Designing an antibody Fv against Prophage pi2 protein 40

The target is Prophage pi2 protein 40: MEKTIIIDGKQVRLKGTAATVKKYKAQFRRDLFADMFGLGIISPITPQDGSQPTIDLANADLSKVDFEVIYDLVWLYAKTANPEIADPITWLDGFDEFPISEIIPEIMDLIQSTMGAKKK

The starting Fv is: VH: QVQLVQSGAEVKKPGASVKVSCKASGYTLTSSWTNWVRQAPRQGLEWMGMIYPKYGMRRYAQKFKDRVTMTRDTSTSTVYMELSSLRSEDTAVYYCARRNKKQSPSLGLMYWGQGTLVTVSS VL: DIVMTQTPLSLSVTPGQPASISCRSSESSVSRRGNTYFYWYLHKPGQPPQLLIYLVSNRASGVPDRFSGSGSGTDFTLKISRVEAEDVGVYYCMQSLFFTVTFGGGTKVEIK

Computed backbone of the complex, before any changes:
Amino acid sequence: MEKTIIIDGKQVRLKGTAATVKKYKAQFRRDLFADMFGLGIISPITPQDGSQPTIDLANADLSKVDFEVIYDLVWLYAKTANPEIADPITWLDGFDEFPISEIIPEIMDLIQSTMGAKKK
Amino acid sequence: QVQLVQSGAEVKKPGASVKVSCKASGYTLTSSWTNWVRQAPRQGLEWMGMIYPKYGMRRYAQKFKDRVTMTRDTSTSTVYMELSSLRSEDTAVYYCARRNKKQSPSLGLMYWGQGTLVTVSS
Amino acid sequence: DIVMTQTPLSLSVTPGQPASISCRSSESSVSRRGNTYFYWYLHKPGQPPQLLIYLVSNRASGVPDRFSGSGSGTDFTLKISRVEAEDVGVYYCMQSLFFTVTFGGGTKVEIK
């Protein structure tokens, strides 16, 4: 799945593949599934009807949420789409603003594809 | 230019519900949070919550989460705020507001609707 | 929940004199990239709220330079170097942090 979003007025190409979870572990030495569920805003269990894991902002206690995984995941999507971008910290330093609350809605379909069984 | 146009004033009885609309003219309604803010007489501004129309993602202020529902109709560029179980303390001017996504989301709530007076009286 | 406390609750100011409004937040709104999502709004009678200051100290477009914002951490100040008749209204601090928006209680500014 591939899309382009706007971050800090810049167009950013994002791509998710079947390899995204493995790439995340290789790059960050963390489990993407555990990190996303550690946010407390993603359902930890896929319902039996085969529906996708979802972001539940309405009920989350956001005062305790660490959104670090989102910075890393967006970079990974961007690196997958464009292998020429820099390492995570250097790439993020190229942005004056990286507004998590505006980015998460725009990548929800990528996250759902990465965390779920089905792709678009 | 982004403009937000709200539905007209309403008078409601206690226990009823009210549904206020906010229609955007412009190309970015679906790709930005639309916020709802109210001001009761002699009180300050109160954030009620927000909706991201493209995906229907919602975030409600804790005070209102049990009584507020935010919805959208992307085909008409309209968002809605519904407040149920109304009481006299809900008498207020209700505003929709959004950020300027074309420049910077860090500019805060830059575009505001004209406001909708909701009066709750017996 | 974040609590935003403004002081004073009201000011009565002689035209041409300075005014200062303080806002204290129960929690910081600093992002990992160092931005502080702290804002000042003016709500004039009969109008929607108007953005004055964004990111602590930046004036919004069209805002006169007699308005200035400052602060860090949890303590913030709006200053009006010379209050004019058009500055009458209620001033609100606002903090935005990860899907939540919080307004202060407001400071009413009047002309003596």
């Amino acid at each position: 799945m591939e899309k382009t979003i706007i971050i800090d007025g810049k167009q950013v190409r994002l791509k998710g593949t079947a390899a995204t979870v493995k790439k995340y572990k290789a790059q960050f030495r963390r489990d993407l599934f555990a990190d996303m569920f550690g946010l407390g805003i993603i359902s930890p269990i896929t319902p039996q009807d085969g529906s996708q894991p979802t972001i539940d902002l309405a009920n989350a206690d956001l005062s305790k949420v660490d959104f670090e995984v989102i910075y890393d995941l967006v970079w990974l999507y961007a690196k997958t789409a464009n292998p020429e971008i820099a390492d995570p910290i250097t790439w993020l330093d190229g942005f004056d603003e990286f507004p998590i609350s505006e980015i998460i809605p725009e990548i929800m379909d990528l996250i759902q594809s990465t965390m779920g069984a089905k792709k678009k | 230019q982004v403009q937000l146009v709200q539905s007209g004033a309403e008078v409601k009885k206690p226990g009823a519900s009210v549904k206020v609309s906010c229609k955007a003219s412009g190309y970015t309604l679906t790709s930005s949070w639309t916020n709802w803010v109210r001001q009761a007489p002699r009180q300050g501004l109160e954030w009620m919550g927000m909706i991201y129309p493209k995906y229907g993602m919602r975030r409600y202020a804790q005070k209102f989460k049990d009584r507020v529902t935010m919805t959208r109709d992307t085909s008409t560029s309209t968002v809605y705020m519904e407040l149920s179980s109304l009481r006299s303390e809900d008498t207020a001017v209700y505003y929709c507001a959004r950020r300027n996504k074309k420049q910077s989301p860090s500019l805060g709530l830059m575009y505001w609707g004209q406001g909708t007076l909701v009066t709750v009286s017996s | 929940d974040i609590v935003m406390t403004q002081t004073p609750l009201s000011l009565s100011v002689t035209p041409g004199q300075p005014a200062s409004i303080s806002c204290r937040s129960s929690e910081s709104s600093v992002s990992r990239r160092g931005n502080t999502y702290f804002y000042w709004y003016l709500h004039k009678p009969g109008q929607p709220p108007q953005l004055l200051i964004y990111l602590v100290s930046n004036r919004a477009s069209g805002v006169p330079d007699r308005f200035s914002g400052s602060g860090s951490g949890t303590d913030f100040t709006l200053k009006i170097s010379r209050v004019e008749a058009e500055d009458v209204g209620v001033y609100y601090c606002m903090q935005s942090l990860f899907f939540t928006v919080t307004f202060g209680g407001g400071t009413k500014v009047e002309i003596k």

All structures and binding outcomes here are computed predictions, with no affinity measurements behind them.

The first step changes P to N at position H:105 and F to V at position L:99. (H: and L: mark the binder's heavy and light chains, target residues have no prefix, and each chain is numbered sequentially.) H:P105 rests against P99 and E102, while L:F99 sits among L57, L62, F67, S101 and I104. Does the variant gain or lose affinity relative to the reference, meaning the best design so far? It loses a great deal of predicted affinity and is dropped. No reliable binding pose emerges. Valine may be too small for that hydrophobic patch, though either edit could be responsible.

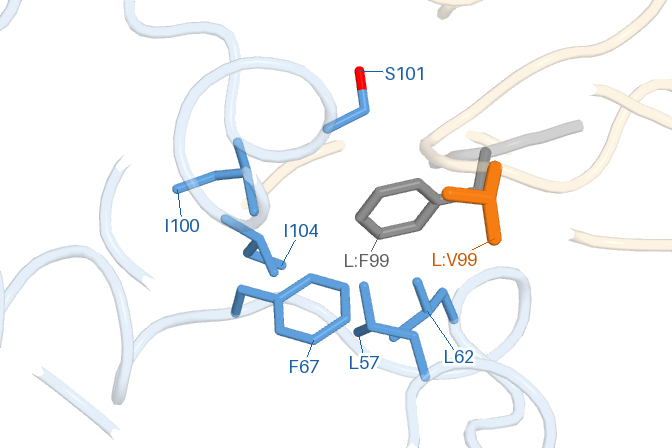
F to V at position L:99, with the old side chain gray, the new one orange, and target residues including L57, L62 and F67 blue. In every panel, a dashed line is a polar contact in that particular model; some don't hold up in repeat predictions, and the text doesn't count them.

In CDR-H2, H:M57 lies against I55, L57, P105 and M108. Would M to L at position H:57 make the Fv bind less well? Yes, predicted binding is weaker, so methionine stays. Leucine reaches the same residues, but H:Y52 stops packing against E106 and H:R59 loses its hydrogen bond to the L57 backbone. The branched side chain may fit less easily and disturb its neighbours.

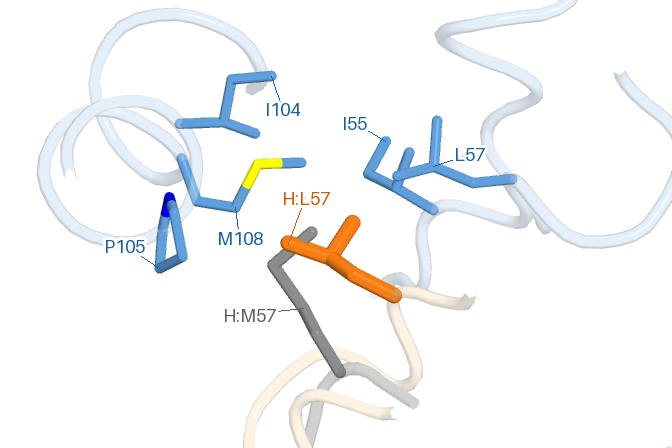
M to L at position H:57, beside I55, L57, P105 and M108.

In the same loop, H:Y52 leans on the helical residues P105 and E106 and hydrogen-bonds to E106. Is Y to R at position H:52 an improvement? No, it is predicted to be a large setback, and tyrosine is kept. The variant has no dependable pose. Although arginine could in principle pair with E106, it probably cannot replace the ring's packing against the helix.

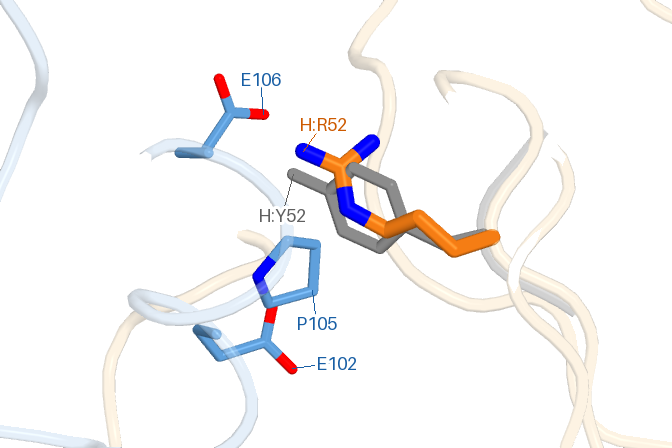
Y to R at position H:52, overlaid on the earlier design's pose near E102, P105 and E106.

L:F99, in CDR-L3, contacts the patch around L57, L62, F67 and I104. Does F to D at position L:99 improve binding, or is it a liability? It is a severe liability in the prediction and is discarded. No convincing complex forms, plausibly because aspartate removes the ring and puts a charge among nonpolar side chains.

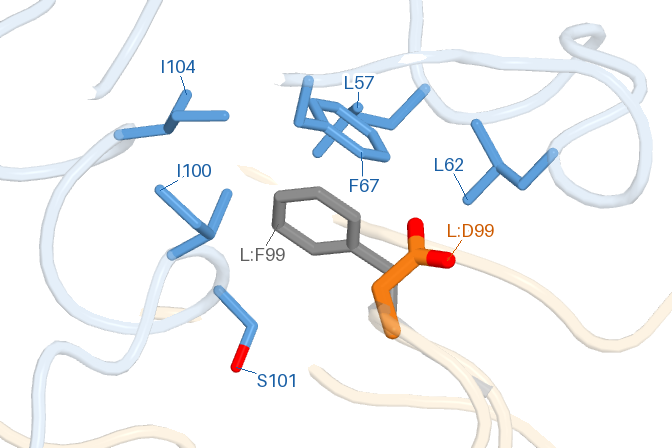
F to D at position L:99, overlaid on the earlier design's pose among L57, L62, F67 and I104.

The next step pairs K to F at position H:102 with F to E at position L:98. H:K102, in CDR-H3, has no lasting target contact, while L:F98 touches F67 and I100. Is affinity gained or lost? Predicted affinity is gained, and both edits enter the reference. H:F102 meets I6. L:E98 lies against P99 and I100 and hydrogen-bonds to S101 and to the backbone of I100 and S101. Nearby, L:F99 picks up I100, while H:P105 lets go of E102. A carboxylate suits the exposed backbone amides at the start of a helix, which may explain the gain, but the new I6 contact could also contribute.

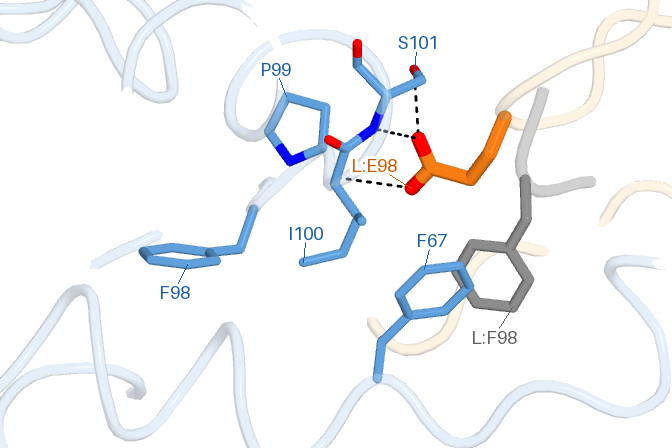
F to E at position L:98, beside F67, P99, I100 and S101.

H:W33, in CDR-H1, spans L57 and P105 and hydrogen-bonds to the S101 backbone. Would W to Y at position H:33 weaken binding? Yes, modelled binding is far poorer, and tryptophan remains. The variant cannot be placed on the target with confidence. Tyrosine probably cannot reproduce both the indole's broad surface and the direction of its hydrogen bond.

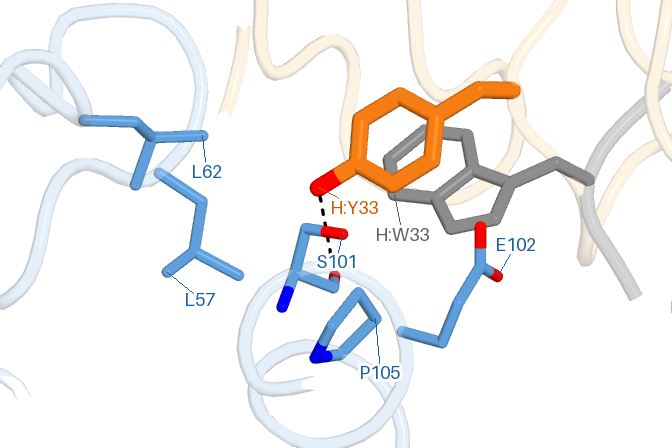
W to Y at position H:33, with L57, L62, S101, E102 and P105.

Another step combines S to P at position H:106 with Y to R at position L:37. In the reference, H:S106 makes no consistent contact, and L:Y37, in CDR-L1, only grazes E97. Is this variant an improvement? Yes, it is a predicted improvement, and both edits are carried forward. H:P106 packs against E97 and L:R37 forms a salt bridge with it, although H:S31 loses a hydrogen bond to E106. Charge pairing with this target loop and a stiffer CDR-H3 are both plausible reasons, and the step does not separate them.

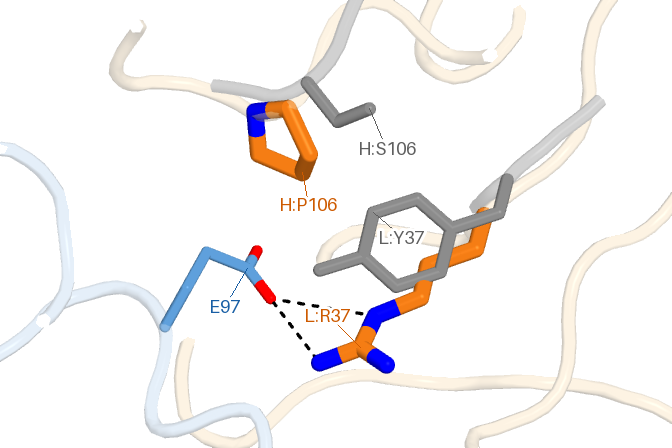
Y to R at position L:37 and S to P at position H:106, with E97.

L:F99 now nestles against L57, L62, F67, I100 and S101. Does F to T at position L:99 help, or is it a liability? It is computed to be a major liability, so phenylalanine stays. Again no trustworthy pose appears. Taken with valine and aspartate, threonine suggests that this site needs a large hydrophobic side chain, and that being uncharged is not enough.

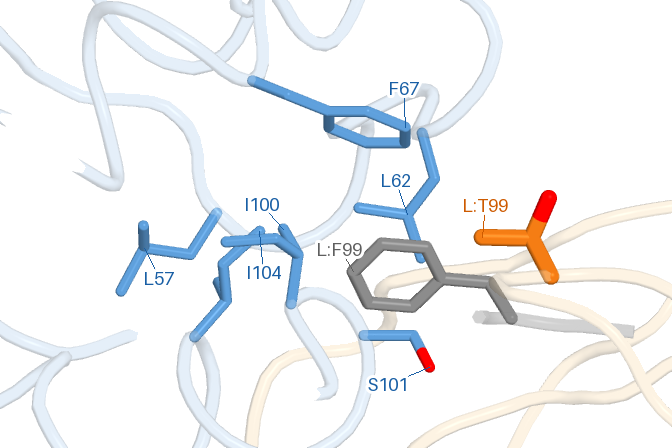
F to T at position L:99, surrounded by L57, L62, F67, I100, S101 and I104.

In CDR-L1, L:R33 rests against the target loop residue D96. Does R to K at position L:33 gain or lose affinity? It gains predicted affinity and joins the reference. Lysine only brushes D96, and the larger changes are in CDR-H2. H:Y55 gains a backbone hydrogen bond to T54 and contact with Q112, and H:R58 forms a salt bridge with D56. H:K54 no longer sits near the like-charged K3, while H:Y52 loses its hold on E106. This distant rearrangement may supply the gain, since the lysine's own contacts do not explain it.

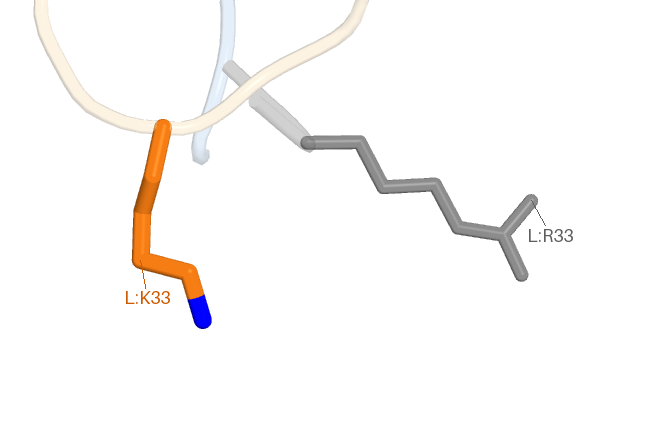
R to K at position L:33, with the old binder overlaid on the new pose and no target residue close enough to draw.

Its neighbour L:R32 makes only glancing contact with D93 and D96. Would the Fv bind less well with R to S at position L:32? Yes, it is expected to bind less well, and arginine is retained. Serine finds no steady partner, and CDR-H2 reverts: the new T54, Q112 and D56 interactions go, while H:Y52 regains E106 and H:K54 approaches K3 again. A positive charge near the two aspartates may help orient the Fv even without close contact.

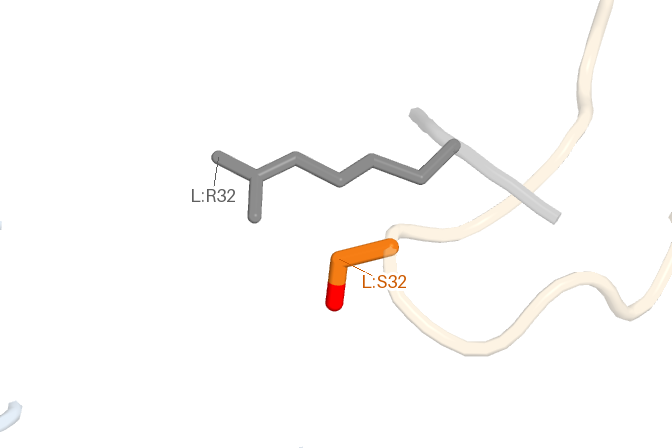
R to S at position L:32, with the old binder overlaid on the new pose and no target residue within drawing range.

Next come M to W at position H:57 and G to Y at position L:34. H:M57 currently touches I55, I104 and P105, while L:G34 has no stable contact. Is the pair an improvement on the reference? No, predicted binding declines, and neither edit is kept. H:W57 retains those partners and adds M108, and L:Y34 skims L92, D93 and the stretch from F95 to F98. The pose shifts: H:W33 trades P105 for L57, and H:Y55 loses T54 and Q112. Added bulk at either site may displace the Fv.

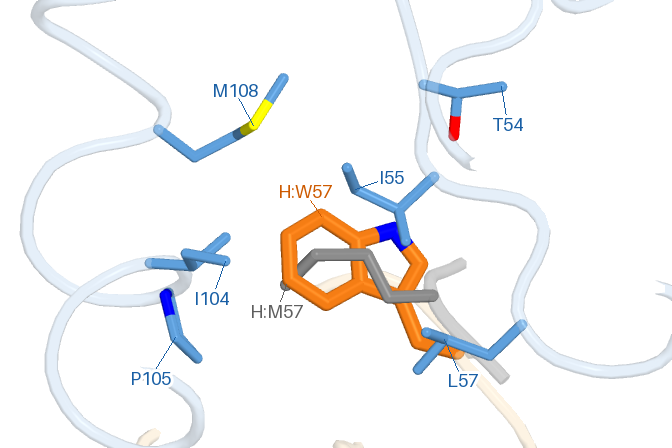
M to W at position H:57, near I55, L57, I104, P105 and M108.

Consider Y to F at position H:55 together with E to N at position L:98. H:Y55 lies along P105, M108 and Q112, with its backbone bonded to T54, while L:E98 touches P99 and hydrogen-bonds to I100 and S101. Do these edits improve binding, or are they a liability? They are a predicted liability and are set aside. H:F55 keeps its partners except P105, but L:N98 loses the glutamate's contacts and merely grazes L62. The missing hydrogen bonds are a likely cause, although neither edit is tested alone.

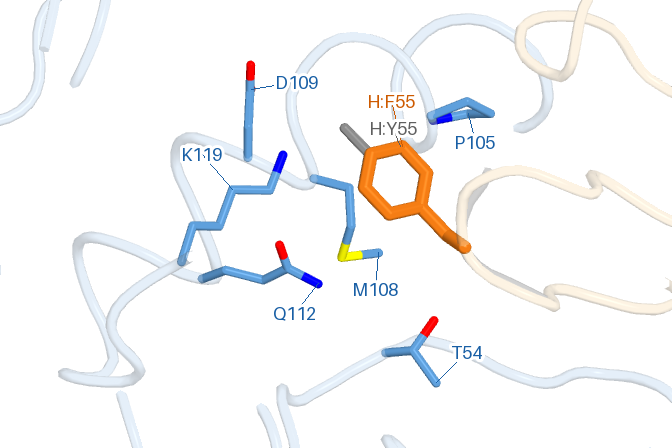
Y to F at position H:55, near T54, P105, M108 and Q112.

The following step makes G to D at position H:56 and S to F at position L:31. H:G56 lightly touches D56, as L:S31 does D96. Is affinity gained or lost? Modelled affinity is lost, so the reference stands. Neither new residue holds a target contact. H:W33 regains L57 and H:Y52 regains E106, but H:Y55 loses T54 and Q112, and the salt bridge from H:R58 to D56 breaks. Repulsion between H:D56 and the target's D56 could contribute, though the paired edits leave this uncertain.

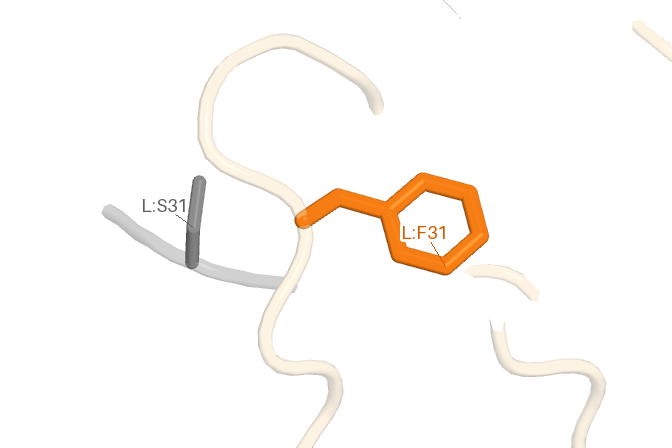
S to F at position L:31, with the old binder overlaid on the new pose and no target residue near enough to show.

L:S31 thus still sits at the fringe of D96. Would S to Y at position L:31 make binding weaker? No, predicted binding is about the same, and serine is kept. Tyrosine rests against E97, but this contact appears to add little.

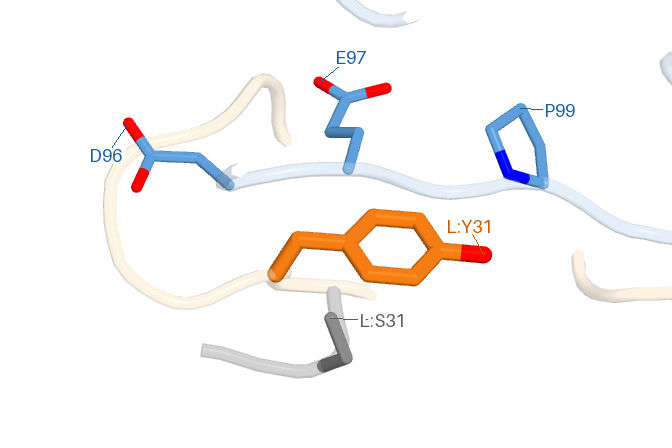
S to Y at position L:31, with D96, E97 and P99.

The best design overall, predicted to bind far better than the start, carries H:F102, H:P106, L:K33, L:R37 and L:E98: VH: QVQLVQSGAEVKKPGASVKVSCKASGYTLTSSWTNWVRQAPRQGLEWMGMIYPKYGMRRYAQKFKDRVTMTRDTSTSTVYMELSSLRSEDTAVYYCARRNKFQSPPLGLMYWGQGTLVTVSS VL: DIVMTQTPLSLSVTPGQPASISCRSSESSVSRKGNTRFYWYLHKPGQPPQLLIYLVSNRASGVPDRFSGSGSGTDFTLKISRVEAEDVGVYYCMQSLEFTVTFGGGTKVEIK

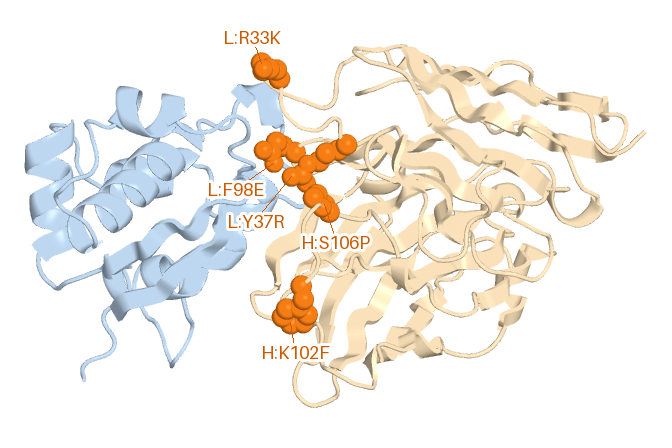
The whole final complex, with the target pale blue, the binder pale orange, and side chains that differ from the start as orange spheres.

The predictions favor an aromatic core, with L:F99 against L57, L62, F67 and I100, H:W33 bonded to the S101 backbone, and both H:W33 and H:Y52 against P105. Beside it, they favor a flexible methionine at H:57. The best model also has H:Y55 along the helix, and H:R58, H:R59 and H:Y60 holding the target loop from D56 to A60.

Around that core, the predictions favor positive side chains facing the target's acids: H:R58 with D56, L:R37 with E97, H:R99 with E102 and H:K101 with E106. Arginine is preferred to serine at L:32, and lysine to arginine at L:33. Glutamate at L:98, bonded to I100 and S101, belongs to the favored design too, although its benefit, like those of H:F102, H:P106 and L:R37, is seen only in paired edits. The predictions argue against small or polar residues at L:99, against the replacements tried for H:W33 and H:Y52, and against branching or, less certainly, extra bulk at H:57.